# Side-chain swaps in a nanobody against the ATP synthase epsilon chain

The target, the ATP synthase epsilon chain from an Acidobacteriota bacterium: MSTTTLHLEVITPQRTVLSAQVSDLQFPSLTKGYYGILPTHTPLMTPLNDGIIFFSIGNQKKMVTVFGGFAEVGPERVTILAQESETQEQIDFNAAELEYEQALKLLKDSPNEDSVRTAQTLLDRARIRMECSGRTHSR

The starting binder, a 116-residue nanobody: EVQLVESGGGLVQAGGSLRLFCAASGFDFRDGTNAWLRQAPGKRREWVALINSEGTTLYADSVKDRFTISRDNAKNTVSLQMNSLKPEDTAIYFCARLDDDGYWLWGQGTQVTVSS

A model of the two together, with the target as the first chain:
């Protein structure tokens, strides 16, 4: 078997967040739900929901966040274009926990539907960051 | 020798429109993913709009339905039509191309200033 991995790139406007050879990959496709990619997968392009991309390097399972993203899948390469993305090591768990609490307060105090939508997005992203960190919300 | 050059920036009143252009030398916009990004003073750079080789487009929520990215294959240019401009859209706008190694290549930028 000549193709046992694929090249995963995760990119934001500021930097390349991740560039690695991976043996599997799952991402939160907007149109297909959580979608698994193995090497030599049929070409695919899809917008992504905010969430966590799961992948493997060797026998290690790893995670990276994706916010505001799009996936371009080729036979040997997957490119993730995201507005924001953090690896597990890049997440500041305490900051994410604070964002979570602040978003809950904002949601409770929101005066209109636009404010509610904004607060819900902030809440969801904070939850995703905490989950990706591998740490549990202590409260 | 790959270069991107933005043009079309300027001063415009709130509610107005402006069209930005990006010209490329040394590559063909048809073969890849192209984007517009912006950076407001004191803020991080953010993506605004994307178009891939097949013409699929994606927009940041803050500009959706107001901005339109398009590509003119005959002229090898990418453009950004900006309508219903707001003071919050004031920024330096950069044209960018995703290269084969997964990095954004971008130009010098063009200033857009929206007055109230």
């Amino acid at each position: 078997m000549s193709t046992t991995t694929l090249h995963l790139e995760v990119i934001t406007p500021q930097r390349t967040v991740l560039s690695a050879q991976v043996s599997d990959l799952q991402f939160p496709s907007l149109t297909k739900g959580y979608y698994g990619i193995l090497p030599t997968h049929t070409p695919l392009m899809t917008p992504l929901n905010d969430g966590i991309i799961f992948f493997s390097i060797g026998n290690q399972k790893k995670m990276v966040t994706v916010f505001g993203g799009f996936a371009e899948v080729g036979p040997e390469r997957v490119t993730i274009l995201a507005q924001e993305s953090e690896t597990q090591e890049q997440i500041d768990f305490n900051a994410a926990e604070l964002e979570y609490e602040q978003a809950l307060k904002l949601l409770k105090d929101s005066p209109n539907e636009d404010s509610v939508r904004t607060a819900q997005t902030l809440l969801d992203r904070a939850r995703i960051r905490m989950e990706c960190s591998g740490r549990t919300h202590s409260r | 020798e790959v270069q991107l050059v933005e043009s079309g920036g300027g001063l415009v009143q709130a509610g107005g429109s402006l069209r930005l252009f990006c010209a490329a030398s040394g590559f063909d916009f048809r073969d890849g993913t192209n984007a517009w990004l912006r950076q407001a003073p004191g803020k991080r750079r953010e993506w605004v709009a994307l178009i891939n080789s097949e013409g699929t487009t994606l927009y940041a929520d803050s500009v959706k339905d107001r901005f339109t990215i398009s590509r003119d294959n005959a002229k090898n240019t990418v453009s950004l039509q900006m309508n219903s401009l707001k003071p919050e859209d004031t920024a330096i706008y950069f044209c960018a191309r995703l290269d084969d190694d997964g990095y954004w290549l971008w130009g010098q930028g063009t200033q857009v200033t929206v007055s109230s």

The site lies mostly on β-strands. There the target presents nonpolar Ile11, Met45, Phe70 and Leu81 alongside charged Glu9, Glu72 and Arg77, while a loop contributes Pro13 and Gln14. Numbering is sequential along each chain and follows no antibody scheme.

Every structure and outcome here is computed rather than measured. Each design is built on the best so far, called the reference, and its swaps are carried forward only if it improves on that reference.

## T56R, Y103W and W104D

These swaps replace Thr56 in the binder's CDR2 and Tyr103 and Trp104 in CDR3. The starting design has no reliable pose, so their original contacts are unknown. Given these swaps, the design is expected to surpass the start in binding by a wide margin, and it becomes the reference.

Trp103 packs against target Ile11, Pro13 and Leu81 and hydrogen-bonds to the Thr12 backbone. Arg56 bonds to the backbone of target Met45, while Asp104 makes no lasting contact. An indole suits a nonpolar patch with an exposed backbone, but no one swap can be credited.

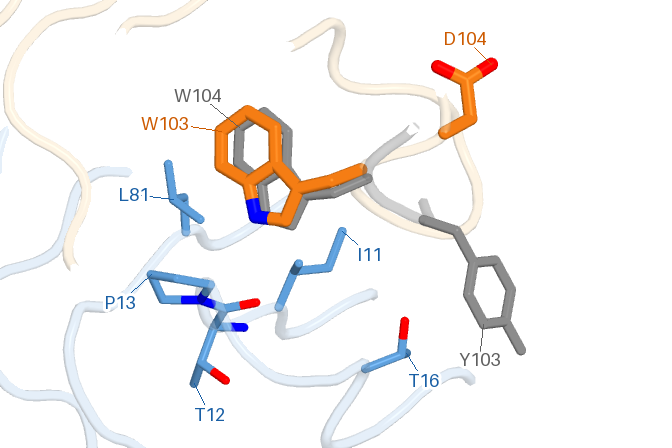
Y103W and W104D near target Ile11, Pro13 and Leu81, with old side chains gray, new ones orange and target residues blue. Dashes in these pictures mark polar contacts in a single prediction; the description keeps to bonds found in a majority of the models.

## N52Y, D99N and G102D

Asn52 in CDR2 rests on target Met45. In CDR3, Asp99 grazes target Ile11, and Gly102 grazes Ile11 and Thr16. If the binder takes on these swaps, its modelled engagement is severely impaired. No reliable pose remains, so contacts cannot identify the cause.

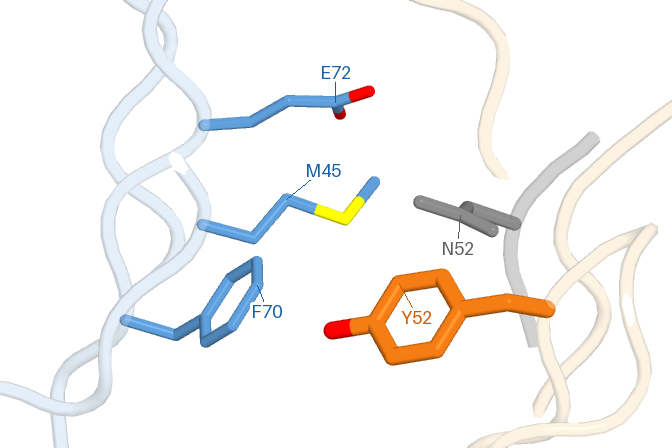
N52Y with target Met45, Phe70 and Glu72.

## L58A

Leu58 in CDR2 lies against target Met45 and Phe70. Should the binder carry alanine here, its affinity is predicted to rise, and this design becomes the reference.

Ala58 still touches Phe70, although it loses Met45, as do binder Leu50 and Asn52. The contacts do not explain the gain; perhaps the methyl group lets the loop settle more comfortably.

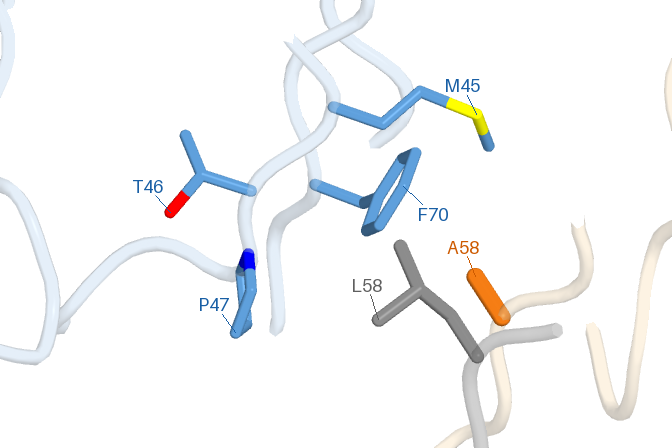
L58A with target Met45, Thr46, Pro47 and Phe70.

## R56G, A58R and D100Y

In the reference, Arg56 packs against target Met45, Ala58 touches Phe70, and Asp100 in CDR3 forms a salt bridge with Arg77. Predicted binding is about unchanged by these swaps.

Gly56 has no steady contact, but Arg58 packs on Met45 and Phe70 and bonds to the Met45 backbone, possibly compensating. Tyr100 lies against Arg77, so the salt bridge appears dispensable in this combination.

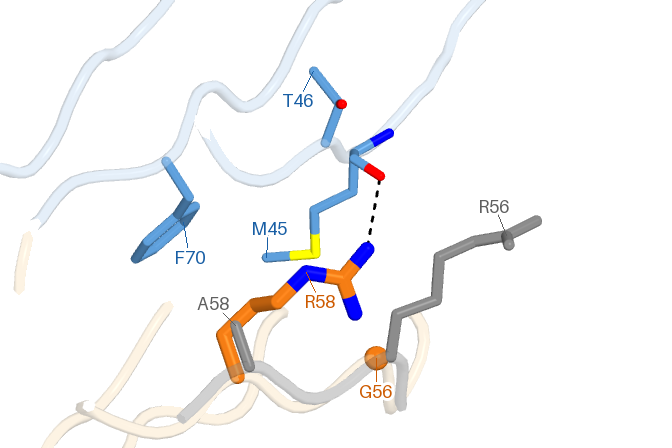
A58R and R56G with target Met45, Thr46 and Phe70.

## L98P

Leu98 in CDR3 contacts target Ile11. Given L98P, the design is expected to fall short of the reference in binding.

Pro98 touches Leu81 instead. Binder Thr33 and Gly102 gain hydrogen bonds, and Asn52 trades its bond to target Glu72 for contact with Met45. Framework Leu37 and Trp47 lose target Pro13 and Leu81, respectively. Proline's constrained backbone may shift the whole fit.

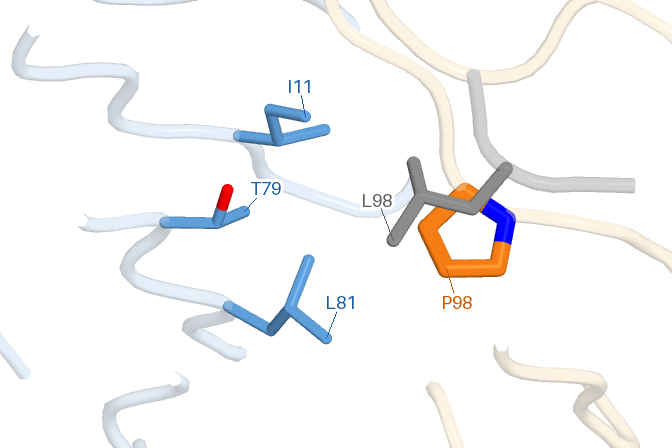
L98P with target Ile11, Thr79 and Leu81.

## N52F

Binder Asn52 hydrogen-bonds to target Glu72. If phenylalanine takes its place, engagement is predicted to be preserved.

The ring packs against Met45, Phe70 and Glu72, and binder Leu50 gains contact with target Leu81. Added packing plausibly offsets the lost bond.

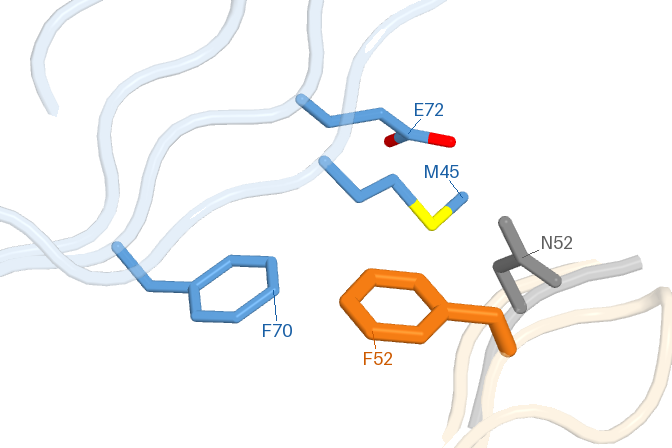
N52F with target Met45, Phe70 and Glu72.

## N52Y, G102S and W103H

Besides Asn52 and its bond to target Glu72, this design changes Gly102, which skims Glu9, Ile11 and Thr16, and Trp103, which covers Ile11, Pro13 and Leu81. Should the binder carry all three swaps, its computed affinity falls sharply.

The model finds no dependable pose. Histidine offers less nonpolar surface than tryptophan, but Tyr52, now seen in two poorly performing designs, is also suspect.

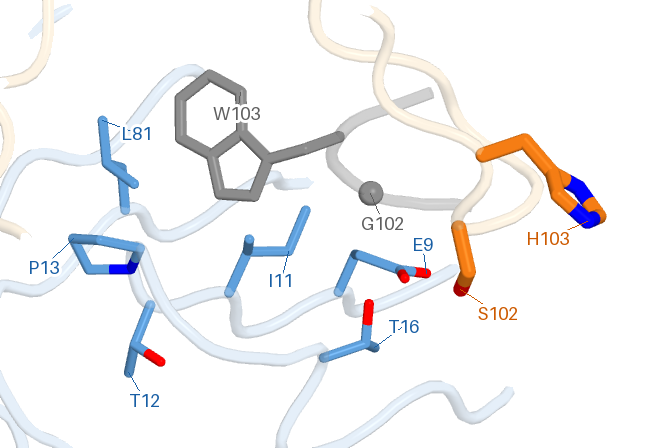
W103H and G102S laid onto the reference pose, with target Ile11, Pro13, Thr16 and Leu81.

## N52D, R56V and W103Y

Here the swaps replace Asn52 at target Glu72, Arg56 at Met45, and Trp103 on the Ile11 patch. The predicted result is a large decrease in binding.

Val56 keeps Met45, but Asp52 puts a negative charge near Glu72. Tyr103 retains Ile11 and Pro13 while losing Leu81 and the Thr12 backbone bond. Repulsion and reduced coverage may both contribute.

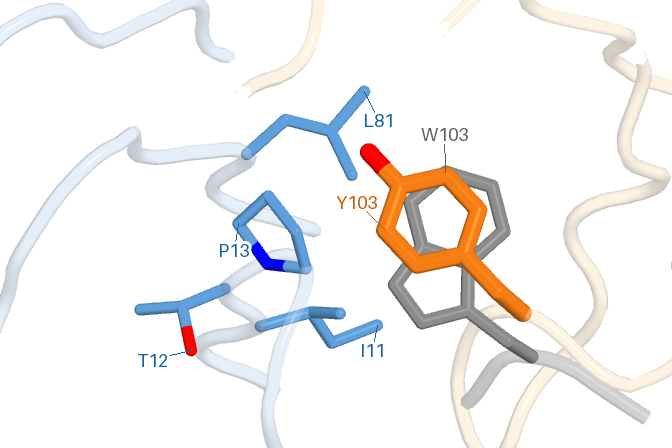
W103Y with target Ile11, Thr12, Pro13 and Leu81.

## D99T, D100S and W103L

Within CDR3, Asp99 brushes target Ile11, Asp100 pairs with Arg77, and Trp103 covers the nonpolar patch. Given these swaps, the design is expected to roughly equal the reference in binding.

Thr99 and Ser100 touch the target only lightly, while Leu103 holds Pro13 and Leu81. Binder Thr33, Asn52 and Leu98 gain contacts, and Leu37 loses one. Nonpolar contact at position 103 may therefore matter more than the indole's hydrogen bond.

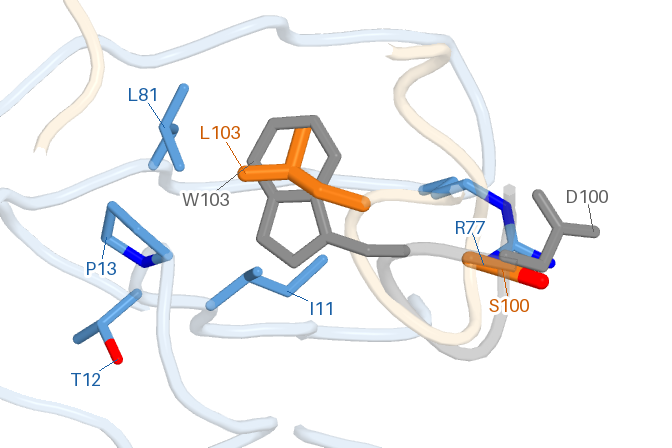
W103L and D100S with target Ile11, Pro13, Arg77 and Leu81.

## T57F

Thr57 in CDR2 just reaches target Met45. If the binder takes on T57F, its modelled engagement stays about the same. Phe57 finds no steady partner, suggesting that it points away from the interface.

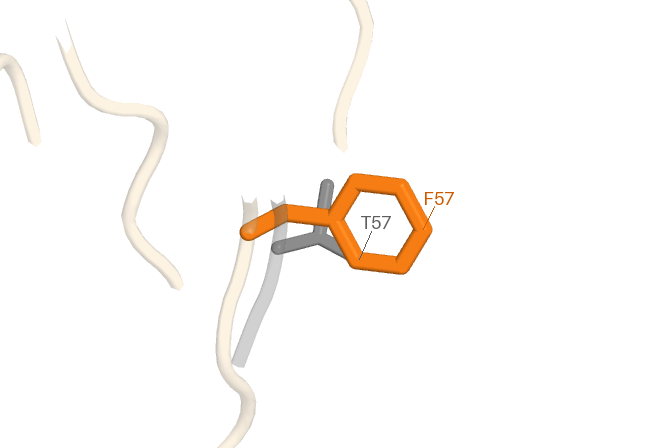
T57F, with no target residue near enough to be drawn.

## A58S

The methyl group of binder Ala58 meets target Phe70. Should serine replace it, affinity is predicted to drop steeply.

Ser58 still touches Phe70, so contacts alone do not account for the loss. A hydroxyl may be costly to bury here, whereas the Arg58 seen earlier can pack with its long stem and place its polar tip elsewhere.

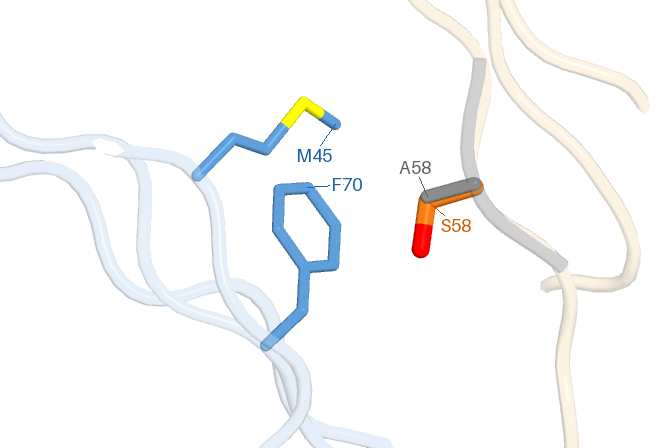
A58S with target Met45 and Phe70.

## L50P, R56S and G102A

Leu50 in CDR2 lightly touches target Met45, Phe70 and Leu81. Arg56 rests on Met45, and Gly102 skims Glu9, Ile11 and Thr16. These swaps bring little change in computed binding.

Pro50 packs on Met45 and Phe70, Ser56 keeps Met45, and Ala102 remains peripheral. Binder Trp47 and Asn52 also gain contacts. The preserved nonpolar character of position 50 may help.

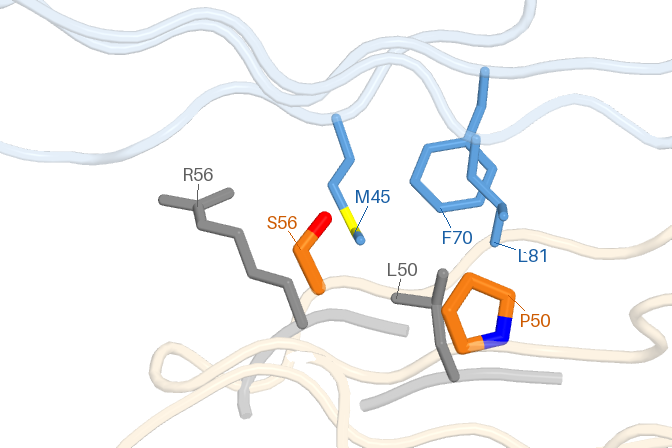
L50P and R56S with target Met45, Phe70 and Leu81.

## L98W

This design enlarges binder Leu98, which lies against target Ile11. Given tryptophan there, it is expected to bind about as well as the reference.

Trp98 reaches Ile11, Thr79 and Leu81, but binder Asp100 loses its packing on target Arg77 and Asp101 its backbone bond to Thr16. Gains and losses seem to cancel.

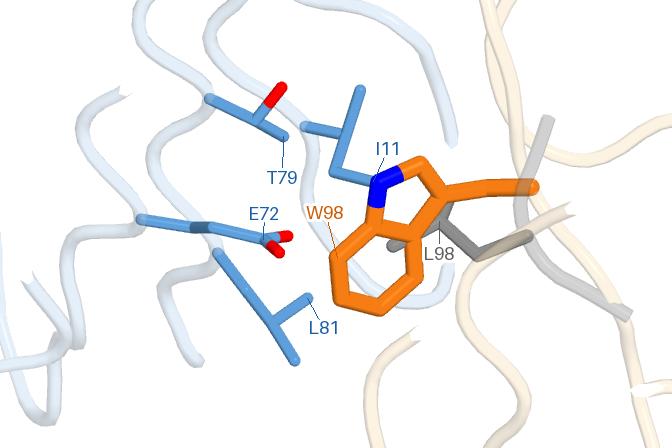
L98W with target Ile11, Glu72, Thr79 and Leu81.

## L50E

Binder Leu50 sits loosely over target Met45, Phe70 and Leu81. If it becomes glutamate, engagement is predicted to suffer badly.

No reliable pose is found. In the reference arrangement, the carboxylate would face nonpolar residues near acidic Glu72, probably shedding water without gaining a partner.

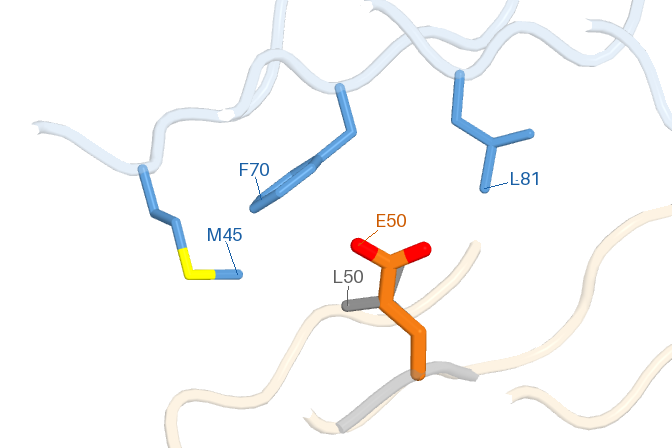
L50E laid onto the reference pose, with target Met45, Phe70 and Leu81.

## T33I

Thr33 in CDR1 makes slight contact with target Glu72. Should the binder carry isoleucine here, its modelled affinity falls greatly.

The pose becomes uncertain, and so slight a contact explains little. Threonine's hydroxyl, which bonds to Glu72 in some designs, may suit this neighbor better than a bulkier hydrocarbon.

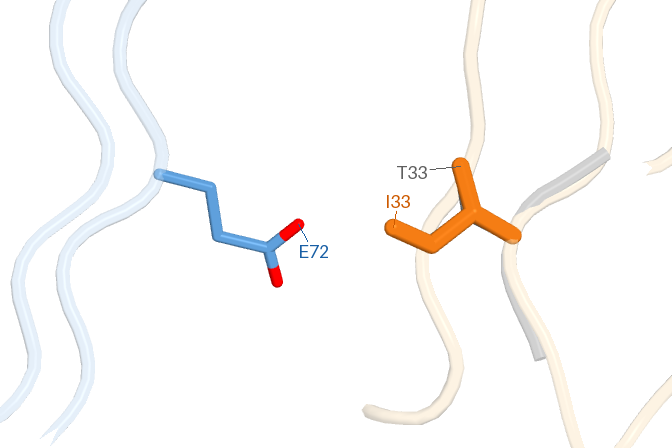
T33I laid onto the reference pose, with target Glu72.

## T57M, L98A and G102L

Binder Thr57 grazes target Met45, Leu98 packs against Ile11, and Gly102 lies near Glu9, Ile11 and Thr16. The prediction for these swaps is a large loss of binding.

No dependable pose emerges. Ala98 may leave a gap or Leu102 may crowd the strand, but the effects cannot be separated.

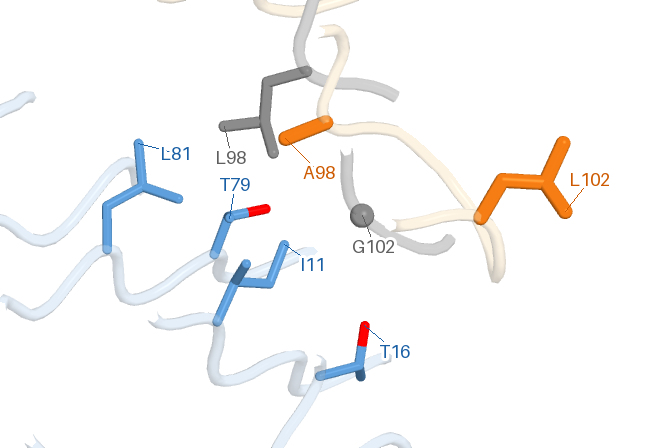
L98A and G102L with target Ile11, Thr16, Thr79 and Leu81.

## L50Y

Binder Leu50 makes only glancing contact with target Met45, Phe70 and Leu81. Given L50Y, the design is expected to outdo the reference in binding, and it takes over that role.

Tyr50 packs against all three and hydrogen-bonds to Glu72, although binder Asp101 loses its backbone bond to target Thr16. Tyrosine seems to suit both parts of this surface, with its ring on the nonpolar patch and its hydroxyl at the acidic edge.

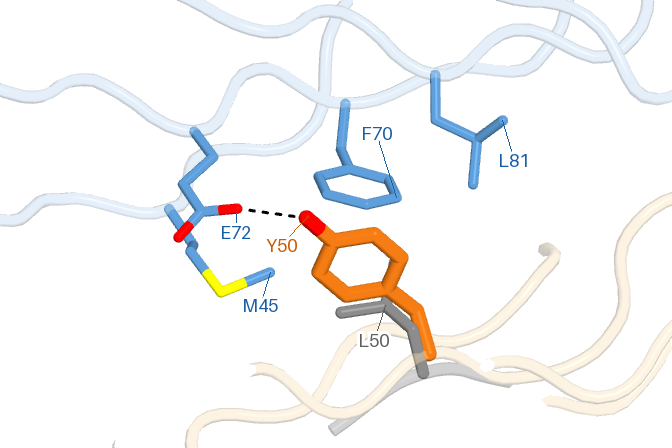
L50Y with target Met45, Phe70, Glu72 and Leu81.

## R56I, D101N and G102Q

Arg56 packs on target Met45, while CDR3 residues Asp101 and Gly102 brush Glu9 and Thr16, with Gly102 also near Ile11. If the binder takes on these swaps, its predicted engagement weakens.

Ile56 keeps Met45. Asn101 packs against Glu9 and bonds to Glu9, Ser19 and, through its backbone, Thr16, while Gln102 only grazes Thr16. These contacts do not explain the decline, though replacing glycine may strain the loop.

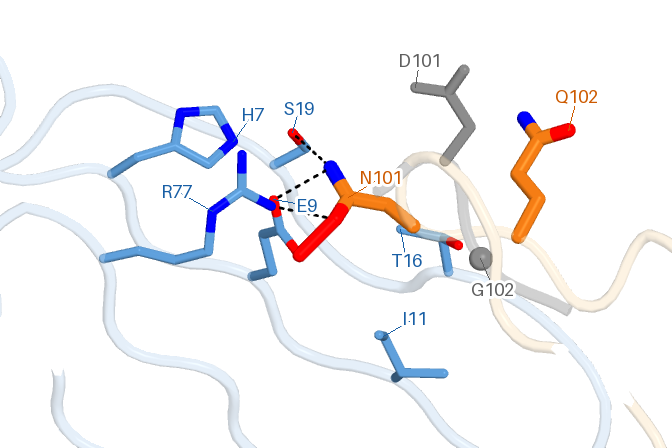
D101N and G102Q with target Glu9, Ile11, Thr16 and Ser19.

## What the target favors

The best design carries L50Y, T56R, L58A, Y103W and W104D. It has a well-defined modelled interface and is predicted to bind far better than the start.

Its sequence is: EVQLVESGGGLVQAGGSLRLFCAASGFDFRDGTNAWLRQAPGKRREWVAYINSEGRTAYADSVKDRFTISRDNAKNTVSLQMNSLKPEDTAIYFCARLDDDGWDLWGQGTQVTVSS

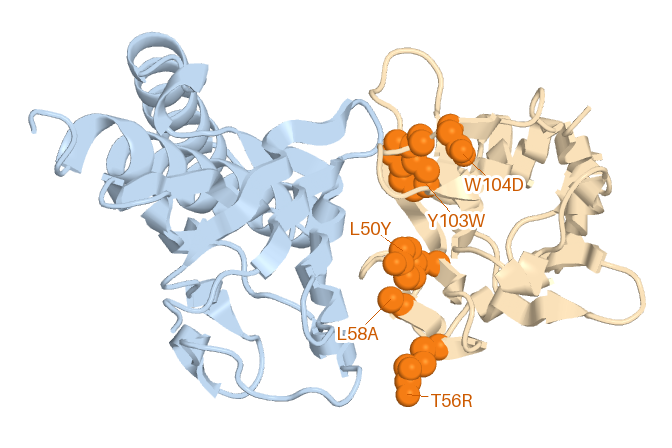
The final complex, with the target pale blue, the binder pale orange and side chains that differ from the start as orange spheres.

The predictions favor covering the target's nonpolar strand surface from both CDR2 and CDR3. Over Met45, Phe70 and Leu81, they prefer tyrosine at binder position 50, where it also bonds to Glu72, and alanine at 58. Over Ile11, Pro13 and Leu81, they favor a sizable nonpolar residue at 103: tryptophan, or leucine in one combination. Position 98 accepts leucine or tryptophan, and 52 accepts asparagine or phenylalanine.

The binder's framework contributes too, although it is never varied. Leu37, Arg45 and Trp47 meet target Pro13, Arg44 and Arg45 bond to Gln14, and Trp47 extends to Gly68, Phe70, Leu81 and Gln83. Binder positions 56, 57, 99 and 100 appear more permissive.

The single swaps argue against Glu50, Ser58, Ile33 and Pro98 in the binder. With less certainty, the combined swaps discourage aspartate or tyrosine at 52 and anything larger than alanine at 102. Overall, the predictions favor nonpolar packing with a neutral hydrogen-bond donor, rather than a negative charge, facing target Glu72.